The target is a bacterial diguanylate cyclase, or possibly one domain of it: MITNDLAILIVDDTDSGLQMFASALKSAGYEDIRLASTGREVLDELVERHADVVVADWIMPEMDGLELTNQIRQQDEDNNRYTSIILCTAKEGIDNLVHAFEQGVDDFLSKPINIRELSARVQAAGRVSSLQNTLYEITREMQATNLALTELAQTDPLTQLGNRRYMQSHLEATLKESSSRGGGTCCAIIDIDHFKKVNDEHGHPVGDEILVAVSKRLRRAVRPTDILARIGGEEFAIIMYYQDDSNFRHSIFSRIQKSVGTRPIKTSAGEITVTISMGVCCRFAGDPEMDMDMLMRCADQKMYRAKKKGRDQVIY

The starting minibinder is: SDEEALREFARRDRLSEREFLIARELFEPFRRYIERRGGAPEEELMRQFEEFFRDLREVFLRPR

A model of the two together, with the target as the first chain:
């Protein structure tokens, strides 16, 4: 059954584009469809009522699809929500699509629009955002209760992320699953670039604001069920369960790495931009056996290489 | 108990240890979430959680 409770917002600077998208989605059974002519109108509509999916033409005057994506991501961060973004384009090279994905776009459609493809992508994107927003609400309930008292041994009190112990437990479980059911385990180790400088220039309270903000951006850049932990003063870890699909593996980690530095962080000392250096190691079926410590050490060494090679990057 | 109900769910649905750890972490927050929305009897709460977790499993717990 096609769900008609997805809230869809369409933006195109032409009436013909808006009518084409609206007609296609209505014929596919979607009922909650809002239309906008500009990126500004989209942002105003999202303030009034959220949308599960935004379908936007990539090329628009004044605020194109990528700039709109950046603005929506900032608004979502401020409101602790997730909006799926599909960009529609006439033709783009693979490098442009990878760049857009790294900037926060969720999916793409080629013009001319195929109704069945549009419907399928809207349904998939809407399911993701709806479920992710439900999880954001569930997580808010966790923070609003005293659940932290029962999790102090496994949580970081500043960021509310899992700590090193939490990460290690889940890493072990993930390695066990990938060994028995196939696929792979990926470990990413992350360090905030020039964090000592932030503390030196702005004081430790601002440094703590940066740690909290980075933790939130990382959380939003991974699946809600991916393991994210603060494992040191300015170090984080991500654990993912992975199918061996090399086409997108590196771009997923690049998207996570870029999610921190793409926009300034609002602090009590003003807007501050930071970047992260990341090292990634994966163990897939057929690879030499690796235990948890070997995988973490591998990722850590690559993170240090990322720092030595100029920071603000991922080493695989 | 909640732990017993979750282990029975994990057994029936053949959850991995990784999946069970996540289910266990989410159950009490999920109960609070439902309570703020009018609540539900215990059997209905568990049924709703199982449905929610199966959806989460299909969308977010499959290997990337």
């Amino acid at each position: 059954m096609i769900t008609n409770d997805l809230a869809i917002l369409i933006v195109d600077d032409t009436d013909s584009g808006l009518q084409m998208f609206a007609s296609a989605l209505k014929s596919a059974g979607y009922e909650d469809i809002r239309l906008a002519s500009t990126g500004r109108e989209v942002l105003d509509e999202l303030v009034e009522r959220h949308a599960d999916v935004v379908v936007a033409d990539w090329i628009m005057p004044e605020m194109d699809g990528l700039e709109l994506t950046n603005q929506i991501r900032q608004q979502d961060e401020d409101n602790n929500r997730y909006t799926s973004i599909i960009l529609c384009t006439a033709k783009e090279g693979i490098d442009n699509l990878v760049h857009a994905f790294e900037q926060g776009v969720d999916d793409f459609l080629s013009k001319p629009i195929n109704i069945r493809e549009l419907s399928a992508r809207v349904q998939a994107a809407g399911r993701v955002s709806s479920l992710q927003n439900t999880l954001y609400e569930i997580t808010r309930e966790m923070q609003a209760t005293n659940l932290a008292l029962t999790e102090l041994a496994q949580t970081d009190p500043l960021t509310q992320l899992g700590n090193r112990r939490y990460m290690q437990s889940h890493l072990e479980a993930t390695l066990k699953e990938s060994s028995s059911r196939g696929g792979g385990t990926c470990c990413a180790i992350i360090d905030i670039d020039h964090f000592k400088k932030v503390n030196d220039e702005h004081g430790h309270p601002v440094g703590d604001e940066i740690l909290v903000a980075v933790s939130k951006r990382l959380r939003r850049a991974v699946r809600p069920t991916d393991i994210l932990a603060r494992i040191g003063g300015e170090e984080f870890a991500i654990i993912m369960y992975y199918q061996d699909d090399s086409n997108f593996r590196h771009s997923i980690f690049s998207r996570i790495q870029k999610s921190v530095g793409t926009r300034p962080i609002k602090t009590s000392a003003g807007e501050i931009t930071v970047t992260i250096s990341m090292g990634v190691c994966c163990r897939f079926a057929g690879d030499p056996e690796m235990d948890m410590d070997m995988l973490m050490r591998c990722a850590d060494q690559k993170m240090y290489r990322a720092k030595k090679k100029g920071r603000d990057q991922v080493i695989y | 108990s909640d732990e017993e109900a979750l282990r029975e769910f994990a057994r029936r649905d053949r959850l991995s240890e990784r999946e069970f750890l996540i289910a266990r972490e989410l159950f009490e927050p999920f109960r609070r979430y439902i309570e703020r929305r009018g609540g539900a009897p215990e059997e209905e709460l568990m049924r709703q959680f199982e449905e929610f977790f199966r959806d989460l499993r299909e969308v977010f717990l499959r290997p990337r």

All structures and binding effects here are computed, not measured, and may be mistaken.

What happens when the binder takes the mutations D55E and R64Y? D55, in its third helix, forms a salt bridge with target R127. R64, at its tail end, pairs with target D226 and lies against M240, Y242, I252 and the like-charged R223. The calculation favors this step, and the variant becomes the reference, the design to beat. E55 keeps the salt bridge and also reaches target L131. Y64 occupies the same site, hydrogen-bonding to D226 and the backbone of R223. An uncharged ring probably avoids the repulsion from R223, though either mutation could contribute.

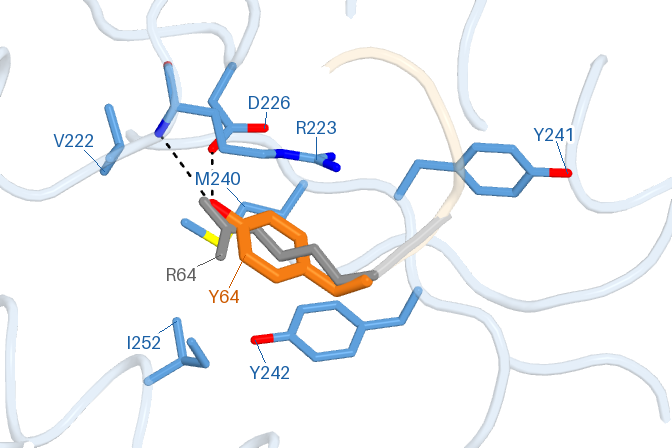
R64Y near target R223, D226, M240 and Y242, with the old side chain gray, the new one orange and target residues blue. Only one of the repeated predictions is pictured each time, with dashes for its possible hydrogen bonds; a bond that most other predictions lack is treated as absent in the text.

How do E25I and F30L, in the second helix, compare? E25 hydrogen-bonds to target Y166 and H170, and F30 rests on target I138. By the model, the variant is far less likely to bind. L30 still meets I138 and I25 still meets Y166, but isoleucine's side chain cannot make hydrogen bonds. Their loss is a plausible cause, although the smaller residue at 30 may matter too.

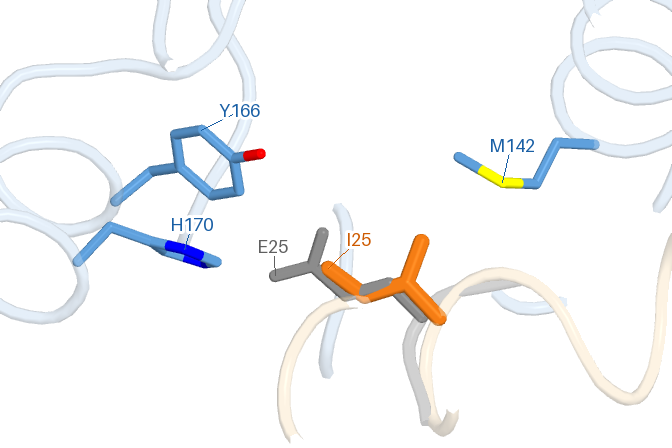
E25I beside target Y166 and H170.

What about S16T with F60W? S16, in a binder loop, hydrogen-bonds to target E177. F60 sits among target V128, L131, Q132, L135 and R223 to T225, with backbone hydrogen bonds to R223 and T225. The calculation disfavors the pair. T16 keeps its bond, but binder R14 and E19 lose their links to target R181. W60 no longer touches L135, so the larger ring may fit this pocket less well.

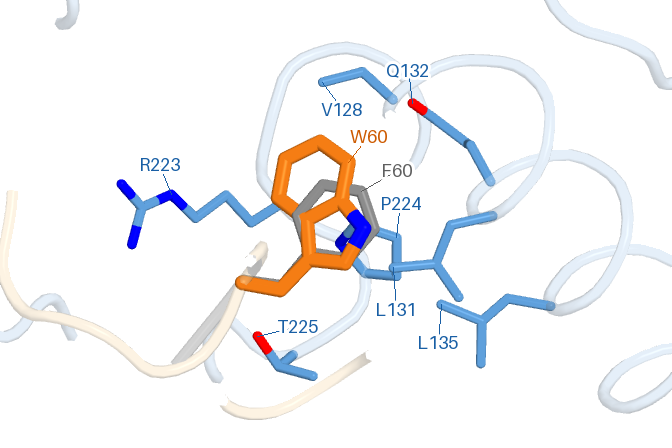
F60W among target V128, L131, L135 and R223 to T225.

And if S16T comes with Y64R, exchanging the tyrosine that bonds to target D226 for the original arginine? This variant is less likely to bind, by the model. T16 still bonds to target E177, and the links to R181 vanish again. R64 pairs with D226 but misses I252 and puts positive charge back beside R223. That supports tyrosine here, without separating its effect from that of S16T.

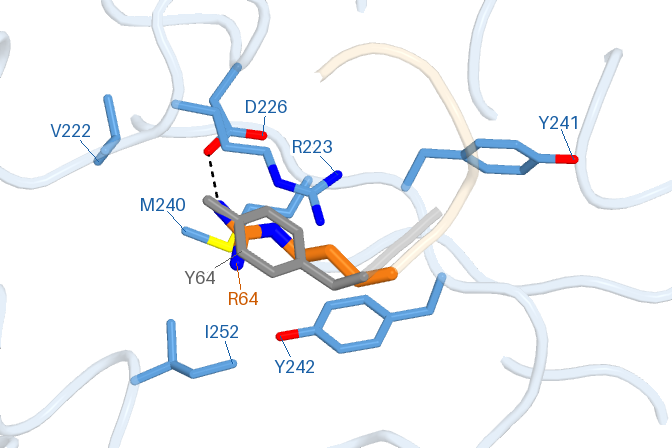
Y64R near target R223, D226 and I252.

What do P63Y and Y64K do to the tail? P63 lies along target Y241 to Q243, while the backbone of Y64 hydrogen-bonds to Y241 and Q243. The step is strongly disfavored by the calculation. Both new residues merely graze Q243, and binder F60 loses its backbone bond to target T225. Proline's rigidity and tyrosine's fit probably help hold the tail against the target's strand.

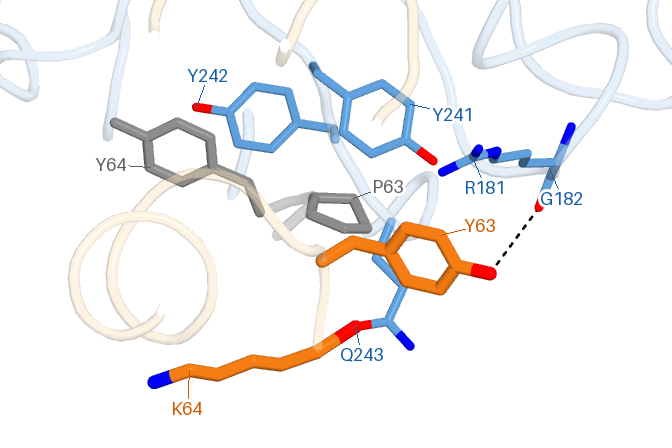
P63Y and Y64K near target Y241 to Q243, with the old binder laid onto the new pose.

Where do R18Y and F30L lead? R18, in the second helix, forms a salt bridge with target E177 and lies against A173, T174 and Y241, while F30 touches target I138. The model rates the variant far less likely to bind and cannot place it reliably, so there are no new contacts to interpret. F30L has already appeared in a well-defined complex, which casts suspicion on the loss of arginine.

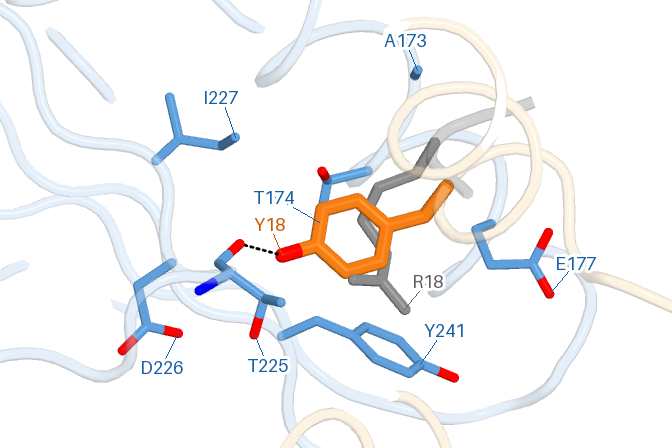
R18Y near target A173, T174, E177 and Y241.

Suppose F60W is paired with P63I, changing both the ring in the target's L131 and L135 pocket and the proline along Y241 to Q243? The calculation heavily disfavors this. W60 touches only target R223 and T225, and I63 just brushes R223. A bulkier ring and a less rigid tail may together unseat this end of the binder.

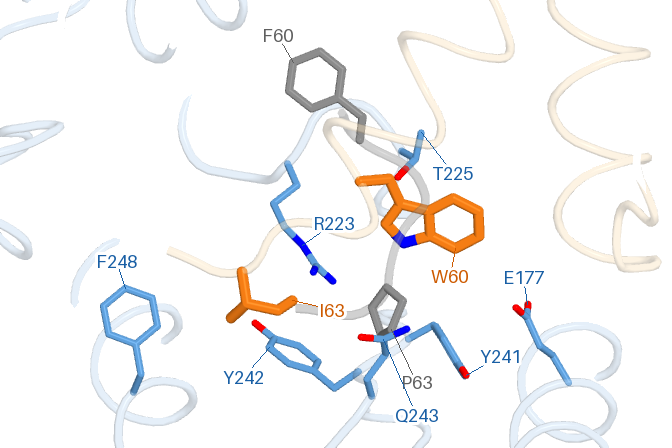
F60W and P63I near target R223, T225 and Y241 to Q243.

How does the binder respond to R18F and E55A? R18 pairs with target E177, and E55 with target R127. Binding becomes far less likely, by the model, and no trustworthy arrangement emerges. Neither new side chain can form a salt bridge, which may explain the result, but their shares cannot be separated.

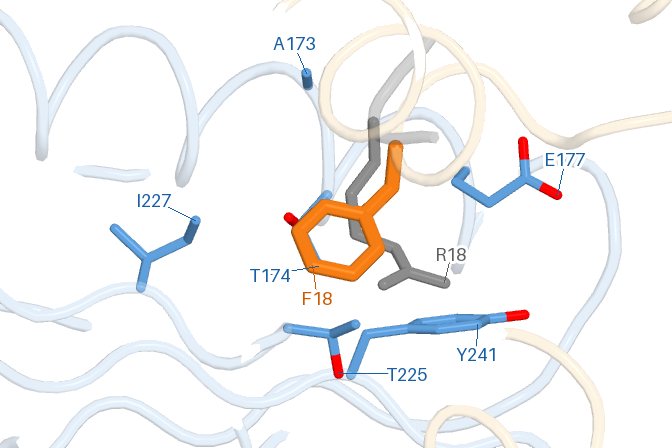
R18F near target T174, E177 and Y241.

What follows from E17R and R36L, at opposite ends of the second helix? E17 forms a salt bridge with target K176, and R36 forms one with target E141, despite sitting near R140. The variant is disfavored by the calculation. R17 still touches A173 and L36 still touches E141, but both bridges are gone. Contact alone apparently does not replace charge pairing.

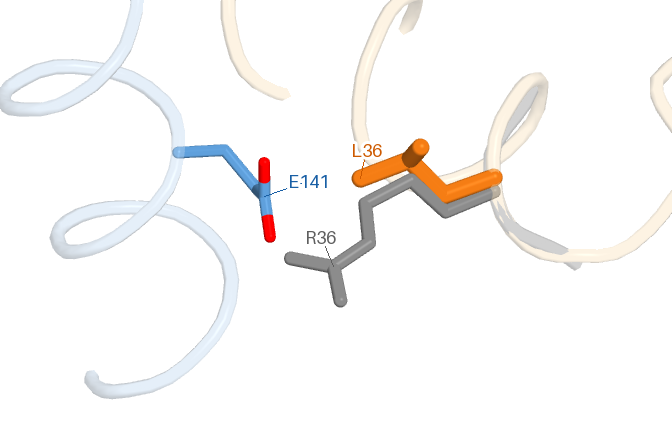
R36L beside target E141.

What if R57Q and F60Q put glutamines in the third helix? R57 sits near the like-charged target R181, and F60 fills the pocket by L131 and L135. The model makes this design much less likely to bind. Q57 scarcely reaches target T225. Q60 hydrogen-bonds to T225 and D226 but abandons V128, L131 and L135. Losing that hydrophobic contact probably outweighs any relief of repulsion.

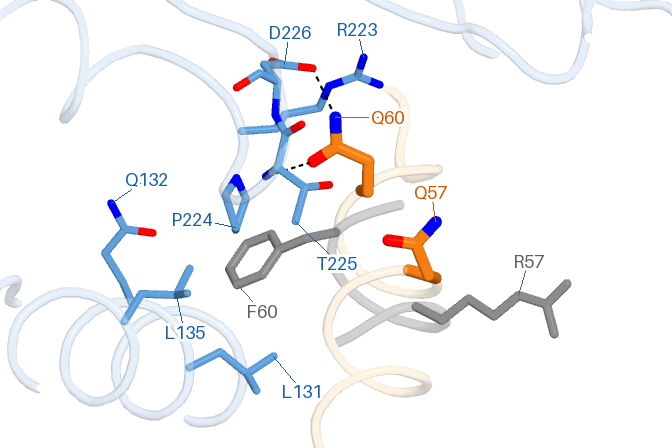
R57Q and F60Q near target L131, L135, T225 and D226.

How do R18E and F30Y fare, given that R18 pairs with target E177 and F30 rests on target I138? They are strongly disfavored by the calculation, which leaves the binder's position uncertain. Glutamate at 18 would be expected to repel E177. Every replacement of R18 has ended without a reliable complex, suggesting that the arginine matters, although each came with a second mutation.

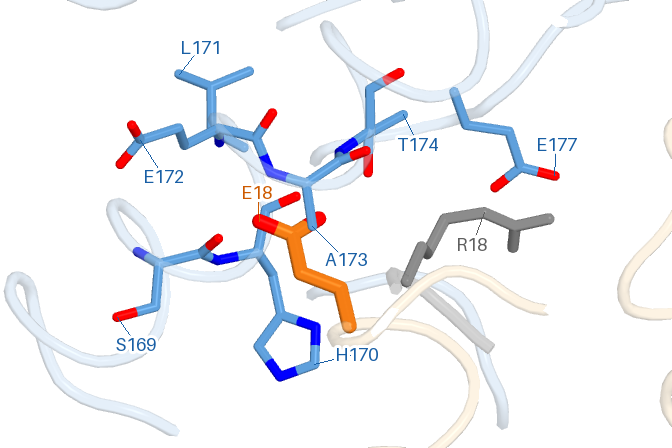
R18E near target A173, T174 and E177, with the variant laid onto the earlier design's pose.

What is the effect of S16K with V59F? S16 bonds to target E177, and V59, in the third helix, nestles against target R127, V128 and L131. By the model, binding is far less likely, and no dependable complex is found. Phenylalanine may crowd the valine's site, or lysine may be repelled by target R181, but there are no contacts to settle it.

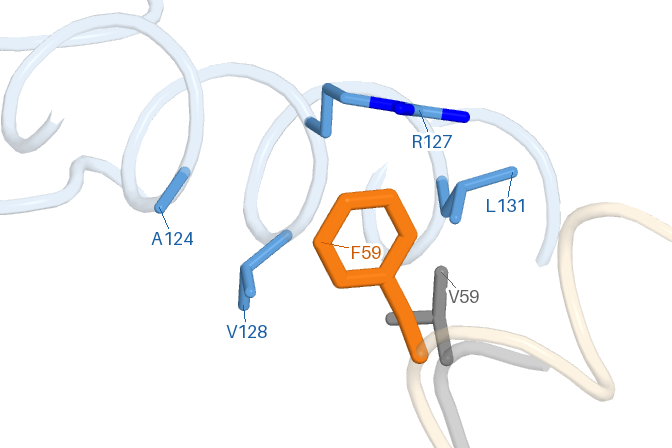
V59F beside target R127, V128 and L131.

Now what about R32E and R62K? R32, in the second helix, lies against target E141 and T145, and R62, in the tail, bonds through its backbone to target R223. The variant is about as likely to bind as the reference, by the model, and is not adopted. K62 keeps the bond, which needs no particular side chain. E32 only skims target M142, and binder R36 trades its E141 salt bridge for a hydrogen bond to the backbone of E137. This edge of the interface seems adaptable.

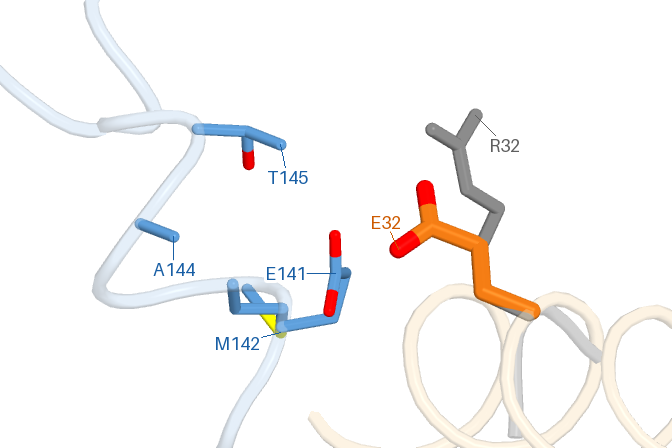
R32E near target E141, M142 and T145.

What comes of the two leucines in R36L and F60L? R36 pairs with target E141, and F60 spans the pocket from target V128 to P224. The calculation disfavors the step. L36 cannot form the salt bridge. L60 keeps the backbone bonds and touches L131, but loses V128, Q132 and L135. Leucine appears too small to fill the pocket, though R36L may share the cost.

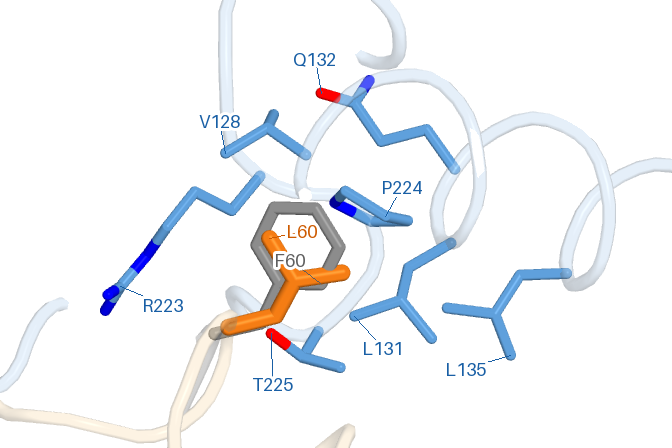
F60L among target V128, L131, Q132 and L135.

What happens with the smaller side chains of F52L and L56V, in the third helix? Both old residues touch target L131 and L135, with F52 also reaching I138 and L56 reaching T225. This design is more likely to bind, by the model, and becomes the reference. L52 makes only light contact, V56 keeps L131 and L135, and binder R18 now lies against target E177 as well as pairing with it. The contacts do not clearly explain the gain, though less bulk may let the helices settle better.

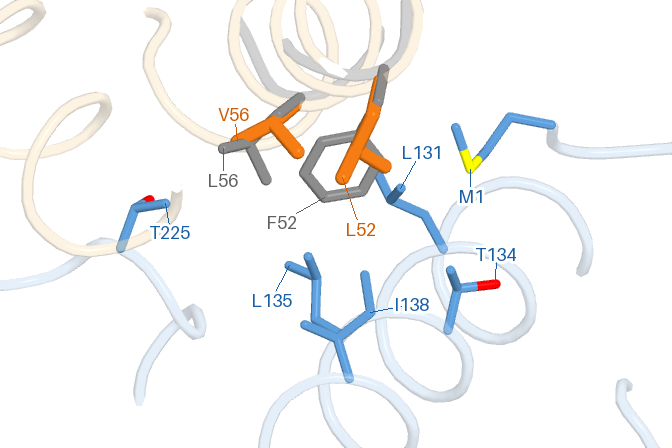
F52L and L56V near target L131, L135, I138 and T225.

How do S16T and L21W compare with this reference? S16 bonds to target E177, and L21, in the second helix, rests on target H170. The calculation has no real preference, so the reference stays. W21 still rests on H170, and T16 keeps its bond while the links from binder R14 and E19 to target R181 disappear once more. Unless W21 compensates, S16T costs little, which points to its partners as the trouble in earlier steps.

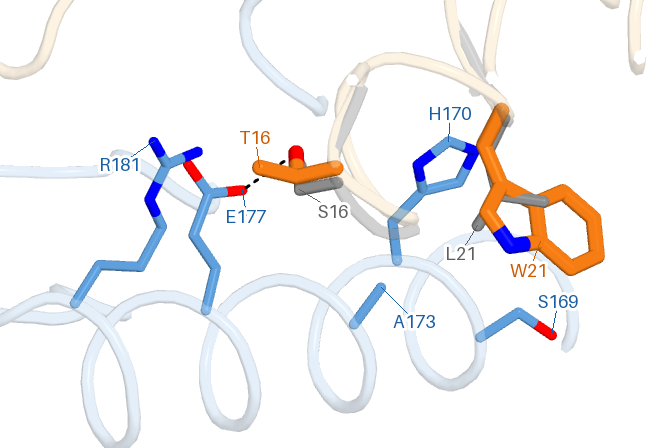
S16T and L21W near target H170, E177 and R181.

The best design carries F52L, D55E, L56V and R64Y. By the model, it is far more likely to bind than the start, and its interface is predicted with confidence.

Its sequence is: SDEEALREFARRDRLSEREFLIARELFEPFRRYIERRGGAPEEELMRQFEELFREVREVFLRPY

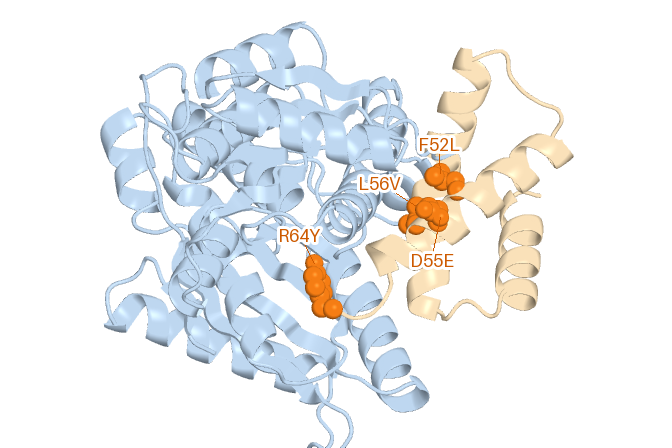
The final complex, with the target pale blue, the binder pale orange and the side chains that differ from the start as orange spheres.

So what does this target want? Since mutations came in pairs, preferences at single positions remain inferences. The predictions favor phenylalanine at binder position 60, in the pocket by target V128, L131 and L135, with modest hydrophobic side chains at 52, 56 and 59. In the tail they favor proline at 63 and tyrosine at 64, against target Y241 to Q243 and D226. They also favor matched polar partners: arginine at 18 for target E177, and glutamates at 17 for K176, at 25 for Y166 and H170, and at 55 for R127. Binder positions 21, 32 and 62 look more forgiving. The calculations argue against replacing R18, putting a larger, smaller or polar residue at 60, placing positive charge at 64 beside target R223, or trading hydrogen bonds and salt bridges for hydrophobic contact alone.